Interviewer: The target is bacterial uroporphyrin-III C-methyltransferase: MSKKISERVKLKRAYETPVTDDGIRVLVDRLWPRGVKKTEAAIDHWMKELAPSTELRKWFGHDPARWDEFRKRYAAEIHENRDELDRLRGLIADGTVTLVYSAHDETHNDAVVLREILLSDLPPN

The starting nanobody, numbered sequentially along its chain, is: QLQLVESGGGLVQAGGSMRLSCAASRNVEFSTTGWHRQAPGKQRELVAKILYDIPTYADSVKGRFTISRDNTKNTVYLQMNSLKVEDTAVYYCAALDPRTDETYWGQGTQVTVSS

In silico complex, binder last:
């Protein structure tokens, strides 16, 4: 039986070992993570178009004071990438998906925002 | 826990307007919040939601309904214009906590549109 969507959409740093429970592994960075070999990463899909724009990433600059505004601007960018977002939703409908990211900050990164959007776009009836 | 209190429902003639309010017991700026409705004999359906100031609307209400949020009052509004008889339903406010996947619901408010 399917689990709640919150249990099926996971987050994991690219530097952690892939495991079978990760399901489909989707890399959501614009650039390939430095030092991660493609033969070992077990990345099933690289969805660069869902990563923040270069302009937005540079503006954010890992500044926690800009986090709330970053979340809003990035959400708007994701909403404009409808086709790629729908493709990701299709993968989630079929099972567990792990969003893979390289940022050191595990709470203030783009994958966190993307997961929030994915959870919000499947509301209960 | 998050508490949601709806107000503004009632009887209105077709073509009229009505504004629903949903007061939250705390800030909901970064929670998906919105409105569902359930007509007699039908399944509950999404009407409108807002997350990060980005609204989403059901096709049946686009152009007629507007969702908005006033963060200083922790209140979410649904402005309903050009009301039709088929808009008659109990309207529920909802808010989703993305950390826990818990949805909080209000008790509902009746909207009745008469011809």
């Amino acid at each position: 039986m399917s689990k709640k969507i919150s249990e099926r959409v996971k987050l994991k740093r690219a530097y952690e070992t892939p495991v079978t429970d990760d399901g489909i592994r989707v890399l959501v960075d614009r650039l390939w993570p430095r030092g991660v070999k493609k033969t070992e990463a077990a990345i099933d899909h690289w969805m660069k178009e869902l990563a923040p724009s270069t302009e937005l990433r540079k503006w954010f600059g890992h500044d926690p004071a800009r986090w709330d505004e970053f979340r809003k601007r990035y959400a708007a960018e994701i909403h404009e990438n409808r086709d790629e977002l729908d493709r990701l939703r299709g993968l989630i409908a079929d099972g567990t998906v792990t969003l893979v990211y390289s940022a050191h900050d595990e709470t203030h990164n783009d994958a966190v925002v993307l997961r929030e959007i994915l959870l919000s776009d499947l509301p209960p009836n | 826990q998050l508490q949601l209190v709806e107000s503004g429902g009632g009887l209105v003639q077709a073509g009229g307007s009505m504004r629903l309010s949903c007061a939250a017991s705390r800030n909901v700026e970064f929670s998906t919040t919105g409105w569902h409705r359930q007509a007699p004999g039908k399944q509950r359906e999404l009407v409108a939601k807002i997350l990060y100031d980005i609204p989403t609307y059901a096709d049946s209400v686009k152009g007629r309904f507007t969702i908005s949020r006033d963060n200083t009052k922790n209140t979410v509004y649904l402005q309903m214009n050009s009301l039709k008889v088929e808009d008659t339903a109990v309207y529920y406010c909802a808010a989703l906590d993305p950390r826990t996947d818990e949805t909080y619901w209000g008790q509902g408010t009746q909207v009745t549109v008469s011809s």

Designer: All structures and changes in binding here are computed predictions, and none is confirmed by measurement.

Interviewer: What happens with the binder swaps F30Y, Y52R and L96F?

Designer: Computed binding goes down. CDR1 gains a hydroxyl, CDR2 trades a ring for a positive charge, and CDR3 gains a ring. Neither this mutant nor the starting design has a reliable placement on the target, so contacts cannot explain the drop.

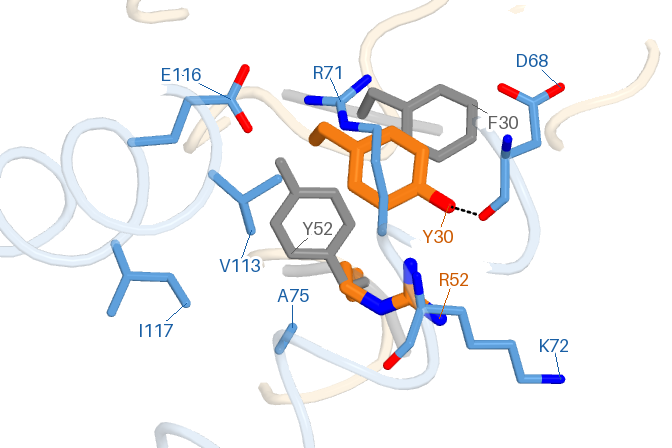
Y52R and F30Y are shown with target Asp68, Arg71, Lys72 and Glu116, with old side chains gray, new ones orange and target residues blue. The close-ups each come from a single predicted structure, whose polar contacts are dashed; a bond that most other predictions lack is treated as absent in the text.

Interviewer: What about D97N and D101K?

Designer: Predicted binding is weaker. CDR3 loses two negative charges and gains a positive one, but the binding geometry is too uncertain to say what they face.

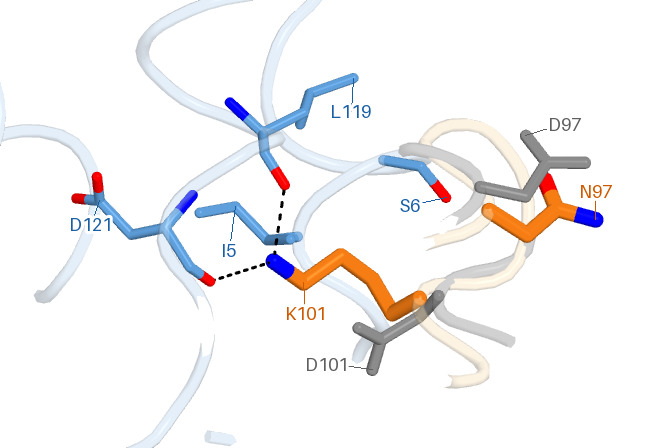
D101K and D97N appear with target Ile5, Ser6, Leu119 and Asp121, the old binder overlaid on the new pose.

Interviewer: And Y52Q with T103L?

Designer: The calculation disfavors them. An amide replaces the aromatic side chain in CDR2, and CDR3 becomes more hydrophobic, with no dependable contacts to interpret.

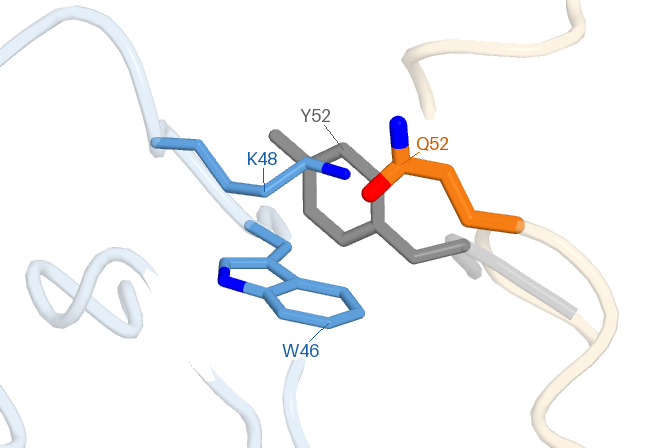
Y52Q appears with target Trp46 and Lys48, the old binder overlaid on the new pose.

Interviewer: How do Y52N, P98N and D101R fare?

Designer: This mutant is expected to be a weaker binder. It removes a CDR2 ring, frees the CDR3 backbone from a proline and reverses a charge, and those effects cannot be separated.

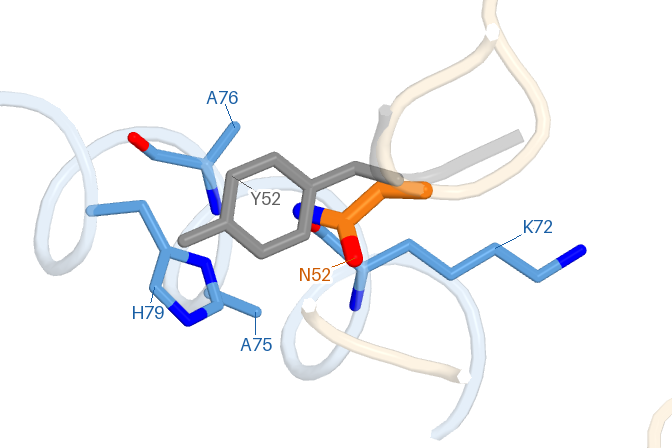
Y52N appears with target Lys72, Ala75 and His79, the old binder overlaid on the new pose.

Interviewer: What do S31H and T103V do?

Designer: Computed binding stays about level. Adding an imidazole to CDR1 and exchanging a hydroxyl for a methyl in CDR3 leaves the placement unresolved. Neither swap is kept.

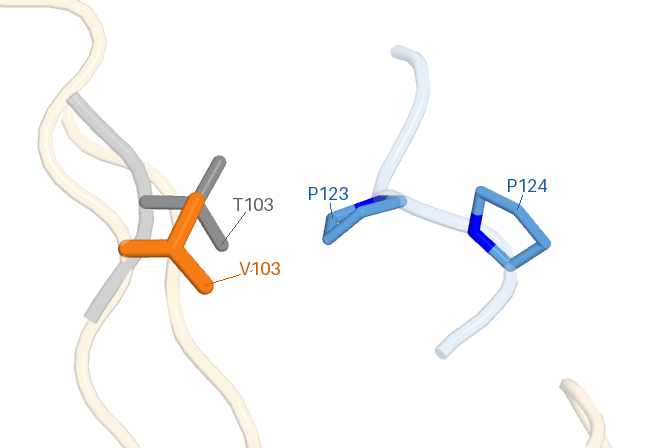
T103V is shown with target Pro123 and Pro124.

Interviewer: And F30L alone?

Designer: Predicted binding is weaker. Both side chains are hydrophobic, so this CDR1 position may benefit from phenylalanine's size or flat ring, though no trustworthy structure backs that inference here.

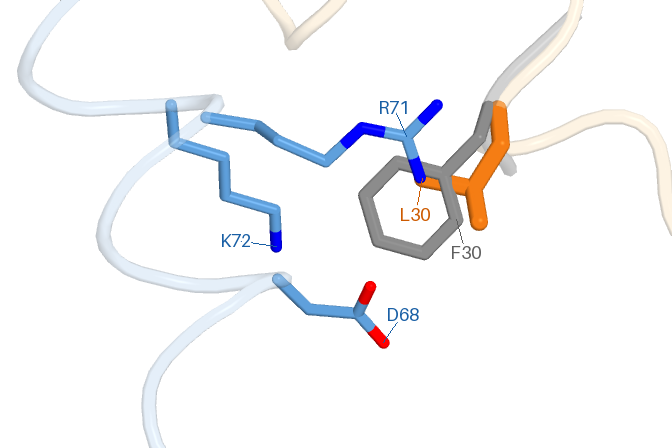
F30L is shown with target Asp68, Arg71 and Lys72.

Interviewer: What about F30Y, D53S and L96H?

Designer: Computed binding goes down. Hydrophobic side chains in CDR1 and CDR3 become more polar while CDR2 loses a charge. Where they meet the target remains unclear.

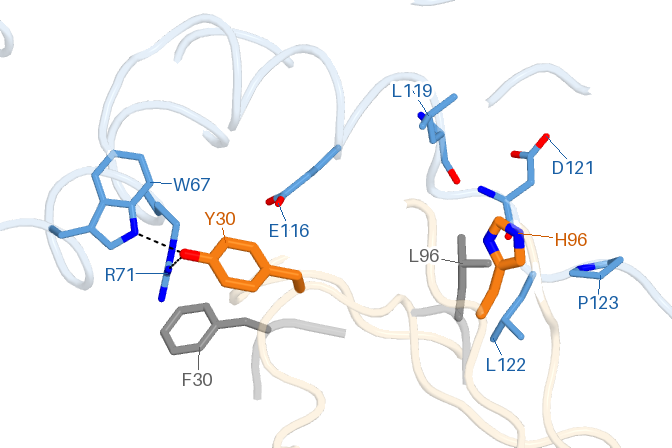
F30Y and L96H appear with target Trp67, Arg71, Leu119 and Leu122.

Interviewer: And F30Y with Y52F and P98D?

Designer: This combination is disfavored by the calculation. CDR1 gains a hydroxyl, CDR2 loses one, and an acid replaces the rigid CDR3 proline, again without a settled binding mode.

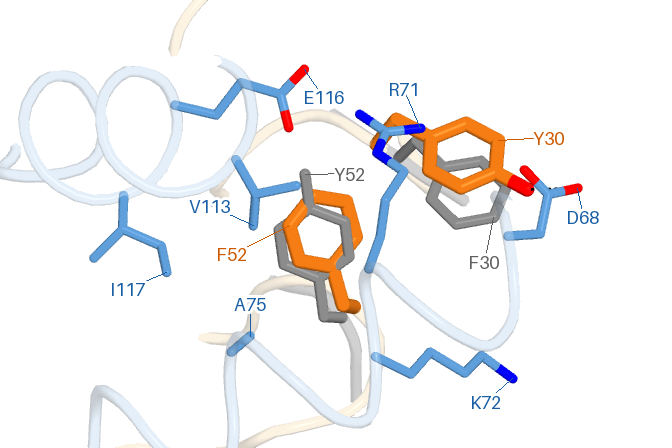
Y52F and F30Y appear with target Arg71, Lys72, Ala75 and Glu116.

Interviewer: How about F30Y, I54F and D97R?

Designer: The mutant is expected to bind more weakly, so the start remains the best design so far. It enlarges a CDR2 side chain and reverses a CDR3 charge. Every mutant with F30Y has fallen behind, but none isolates that swap.

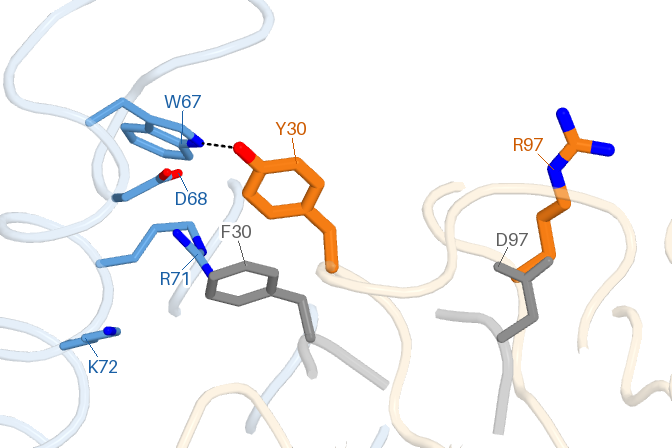
F30Y and D97R appear with target Trp67, Asp68, Arg71 and Lys72.

Interviewer: What happens with T32V and T56D?

Designer: Computed binding goes up, making this the best design so far. The binder now has a well-defined placement, with Val32 in CDR1 resting against target Ser120. Its Asp56 in CDR2 makes no consistent contact. The swaps arrive together, so neither earns the credit alone.

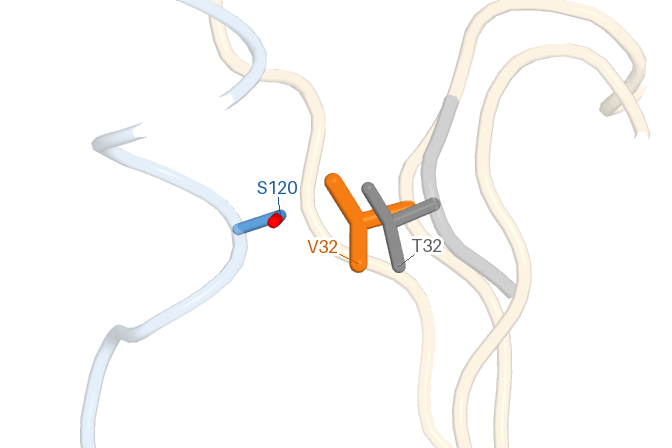
T32V is shown with target Ser120.

Interviewer: What does D101T do on that background?

Designer: Predicted binding is stronger, and the swap is kept. Asp101 in CDR3 forms a salt bridge with target Lys4 and a hydrogen bond to target Ser6, whereas Thr101 lies against target Leu119. Binder Val32 and His36 gain contact with target Leu122, and binder Arg99 with target Glu116, while binder His36 and Trp105 leave target Pro124. Threonine's methyl plausibly suits a leucine neighbor better than a carboxylate does, and the wider rearrangement may also help.

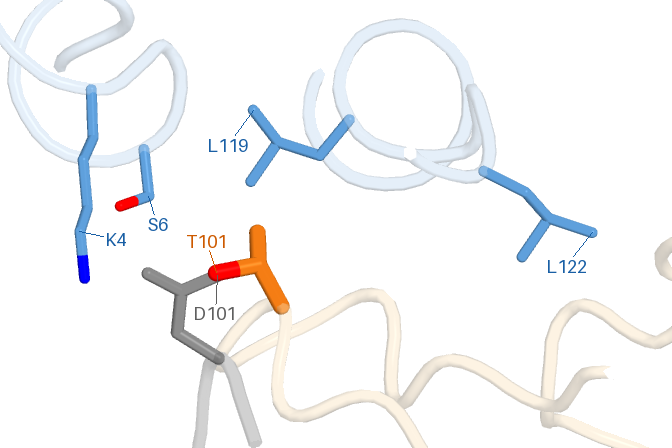
D101T is shown with target Lys4, Ser6, Leu119 and Leu122.

Interviewer: And T33M, D97N and T103V?

Designer: Predicted binding is essentially unchanged, and none is carried forward. Before and after, binder residue 33 only grazes target Leu122, residue 97 has no steady partner, and residue 103 rests on target Pro123. Some contacts disappear elsewhere, including binder Phe30 against target Lys72, without an evident net cost.

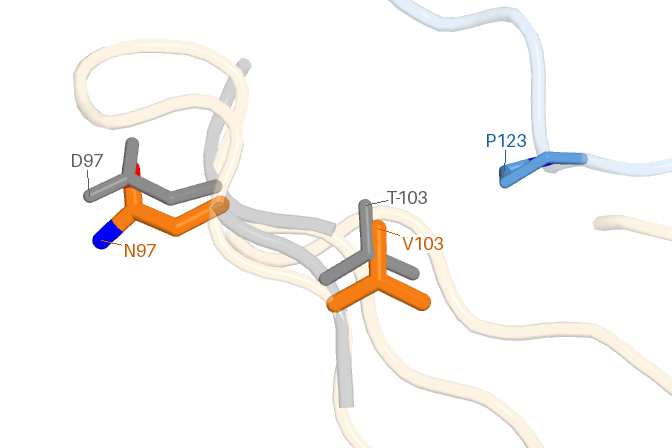
T103V and D97N are shown with target Pro123.

Interviewer: What about L96S and R99G?

Designer: The calculation disfavors this pair. In CDR3, Leu96 sits against target Leu122, a contact the small, polar serine loses. Binder Arg99 leans on target Glu116, while glycine merely brushes target Arg115. Binder Tyr52 and Thr101 also lose their respective packing against target Lys72 and Leu119. The shorter side chains probably leave the interface less well filled.

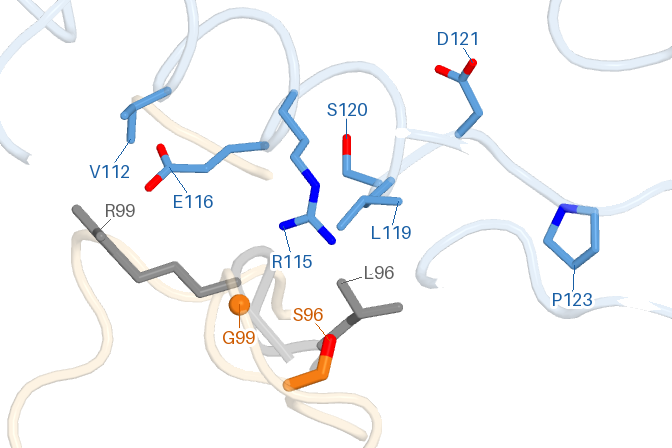
R99G and L96S appear with target Arg115, Glu116, Leu119 and Ser120.

Interviewer: How does I54L fare?

Designer: Computed binding holds about steady, so isoleucine stays. Ile54 in CDR2 covers target Ala75, Ala76 and His79 on a helix. Leucine keeps the alanines but loses the histidine, and a hydrogen bond from binder Lys49 to target Ser120 also goes. Covering the alanines with either hydrophobic side chain may be enough.

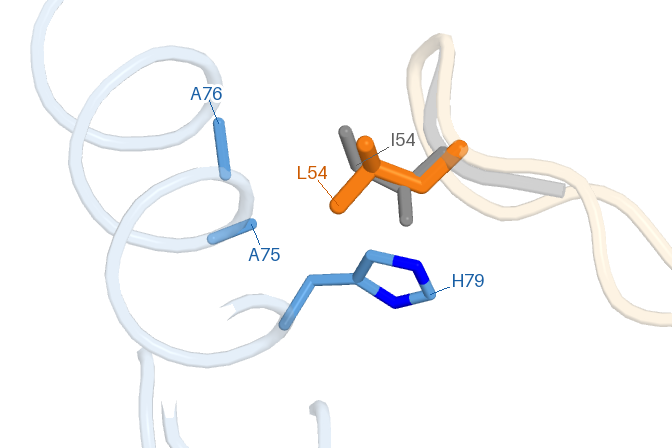
I54L is shown with target Ala75, Ala76 and His79.

Interviewer: And V32T, D56S and T101D?

Designer: Predicted binding is far weaker. In the best design so far, Val32 contacts target Ser120 and Leu122, Thr101 contacts target Leu119, and Asp56 just reaches target Arg82. The mutant has no reliable placement. It is the starting sequence except for Ser56, so it undoes the accepted swaps all at once, and the blame cannot be divided.

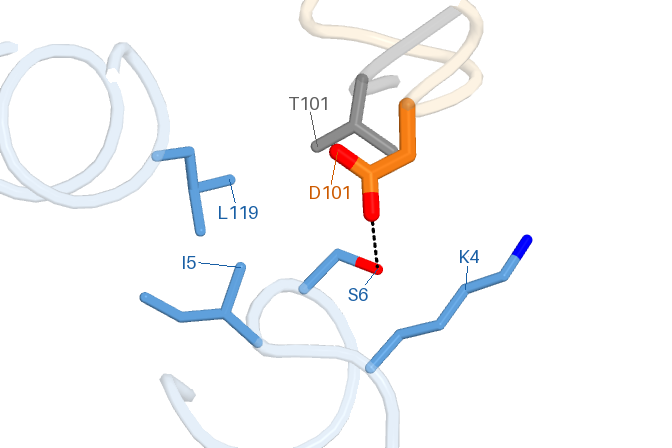
T101D is shown with target Lys4, Ile5, Ser6 and Leu119.

Interviewer: What do T33M, K49Q and A95V do?

Designer: They are favored by the calculation, giving a new best design so far. Lys49 in CDR2 hydrogen-bonds to target Ser120 and forms a salt bridge with target Asp121. Gln49 instead hydrogen-bonds to that aspartate and to the backbone of target Leu122, and packs against the leucine. Binder residues 33 and 95 only skim the same leucine before and after.

The framework also engages the target's C-terminal tail: binder His36 meets target Asn125, and binder Leu46 makes a backbone-to-backbone hydrogen bond with target Pro124. Binder Leu51 gains contact with target Ser120, although binder Tyr52 loses hydrogen bonds to target Arg71 and Glu116. An amide, which both donates and accepts hydrogen bonds, may suit the tail's backbone, but K49Q is not isolated here.

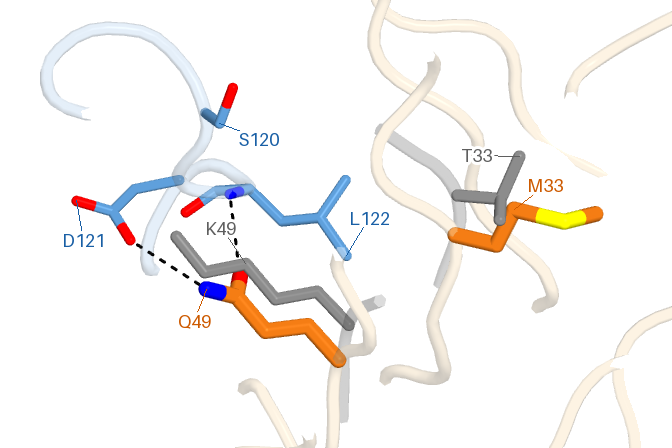
K49Q and T33M appear with target Ser120, Asp121 and Leu122.

Interviewer: How about Y52Q, P55L and L96V?

Designer: Computed binding goes down sharply, and the swaps are dropped. Beforehand, binder Tyr52 lies across target Lys72 and Ala75, binder Pro55 grazes target His79, and binder Leu96 meets target Leu122. Afterwards the binder cannot be placed with confidence. Removing the ring and shortening the leucine may loosen both helix and tail contacts, while replacing proline could reshape CDR2.

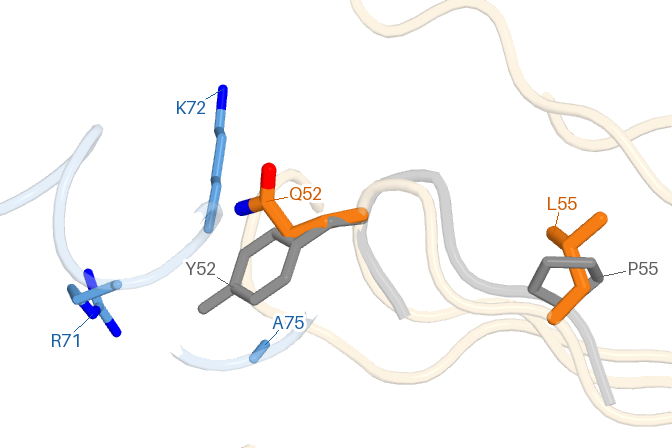
Y52Q and P55L appear with target Arg71, Lys72 and Ala75, the mutant overlaid on the earlier design's pose.

Interviewer: And S31L, V32T and T103V?

Designer: This mutant is expected to be a stronger binder, and its swaps are kept. Binder Thr32 preserves valine's packing against target Leu122 and adds a hydrogen bond to the backbone of target Ser120. Binder Leu31 has no stable partner, like the serine before it, and Val103 rests on target Pro123 as threonine does.

Elsewhere, binder Arg44 gains a hydrogen bond to the backbone of target Asn125, and binder Leu96 spreads onto target Ser120 and Asp121. Binder Gln49 and Trp105 lose packing against the tail. Threonine offers valine's branched shape plus a hydroxyl, but it also occurs in designs predicted to be far weaker, so any benefit probably depends on the surrounding sequence.

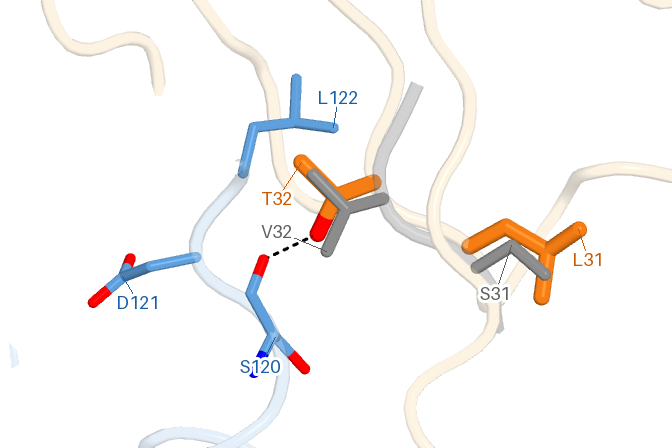
V32T and S31L appear with target Ser120, Asp121 and Leu122.

Interviewer: Which design is best overall?

Designer: That last mutant, whose predicted binding is far stronger than the start's and whose interface is confidently modelled. It carries S31L, T33M, K49Q, T56D, A95V, D101T and T103V, with position 32 back at threonine.

Its sequence is: QLQLVESGGGLVQAGGSMRLSCAASRNVEFLTMGWHRQAPGKQRELVAQILYDIPDYADSVKGRFTISRDNTKNTVYLQMNSLKVEDTAVYYCAVLDPRTTEVYWGQGTQVTVSS

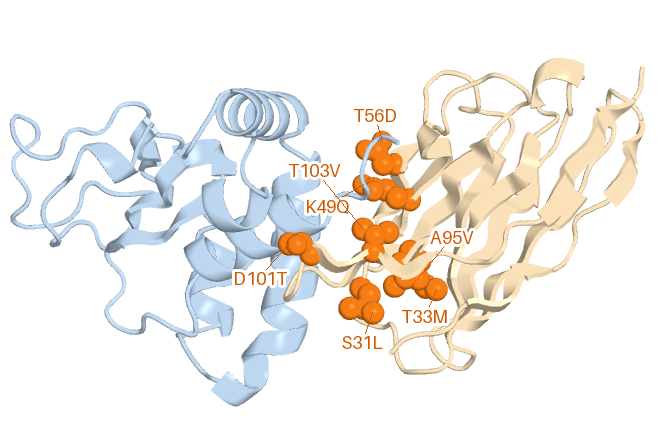
The whole final complex is shown with the target pale blue, the binder pale orange and side chains that differ from the start as orange spheres.

Interviewer: So what does this target want from a binder?

Designer: The predictions favor gripping the target's tail while covering the neighboring helices. Target Leu122 is surrounded by binder Thr32, His36, Leu46, Ala94 and Leu96, and target Pro123 meets binder Val103. Hydrogen bonds from binder Thr32, His36, Arg44, Leu46 and Gln49 secure the target's backbone in this region. Nearby, binder Pro98 and Thr101 cover target Leu119. The clearest single lesson is the preference for neutral threonine over aspartate at 101, even at the cost of a salt bridge.

Along the target helix running through Asp68, Lys72 and Ala75, the predictions favor the binder's aromatic Phe30 and Tyr52, with isoleucine or leucine at 54. Binder acids pair with the target's bases, Glu29 with Lys72 and Asp56 with Arg82. Binder position 103 accepts threonine or valine, while the same choice at 32 appears to depend on context.

The calculations argue against leucine at binder position 30. They also disfavor every mutant that carries F30Y or replaces binder Tyr52, Leu96 or Pro98, although those warnings rest on combined swaps.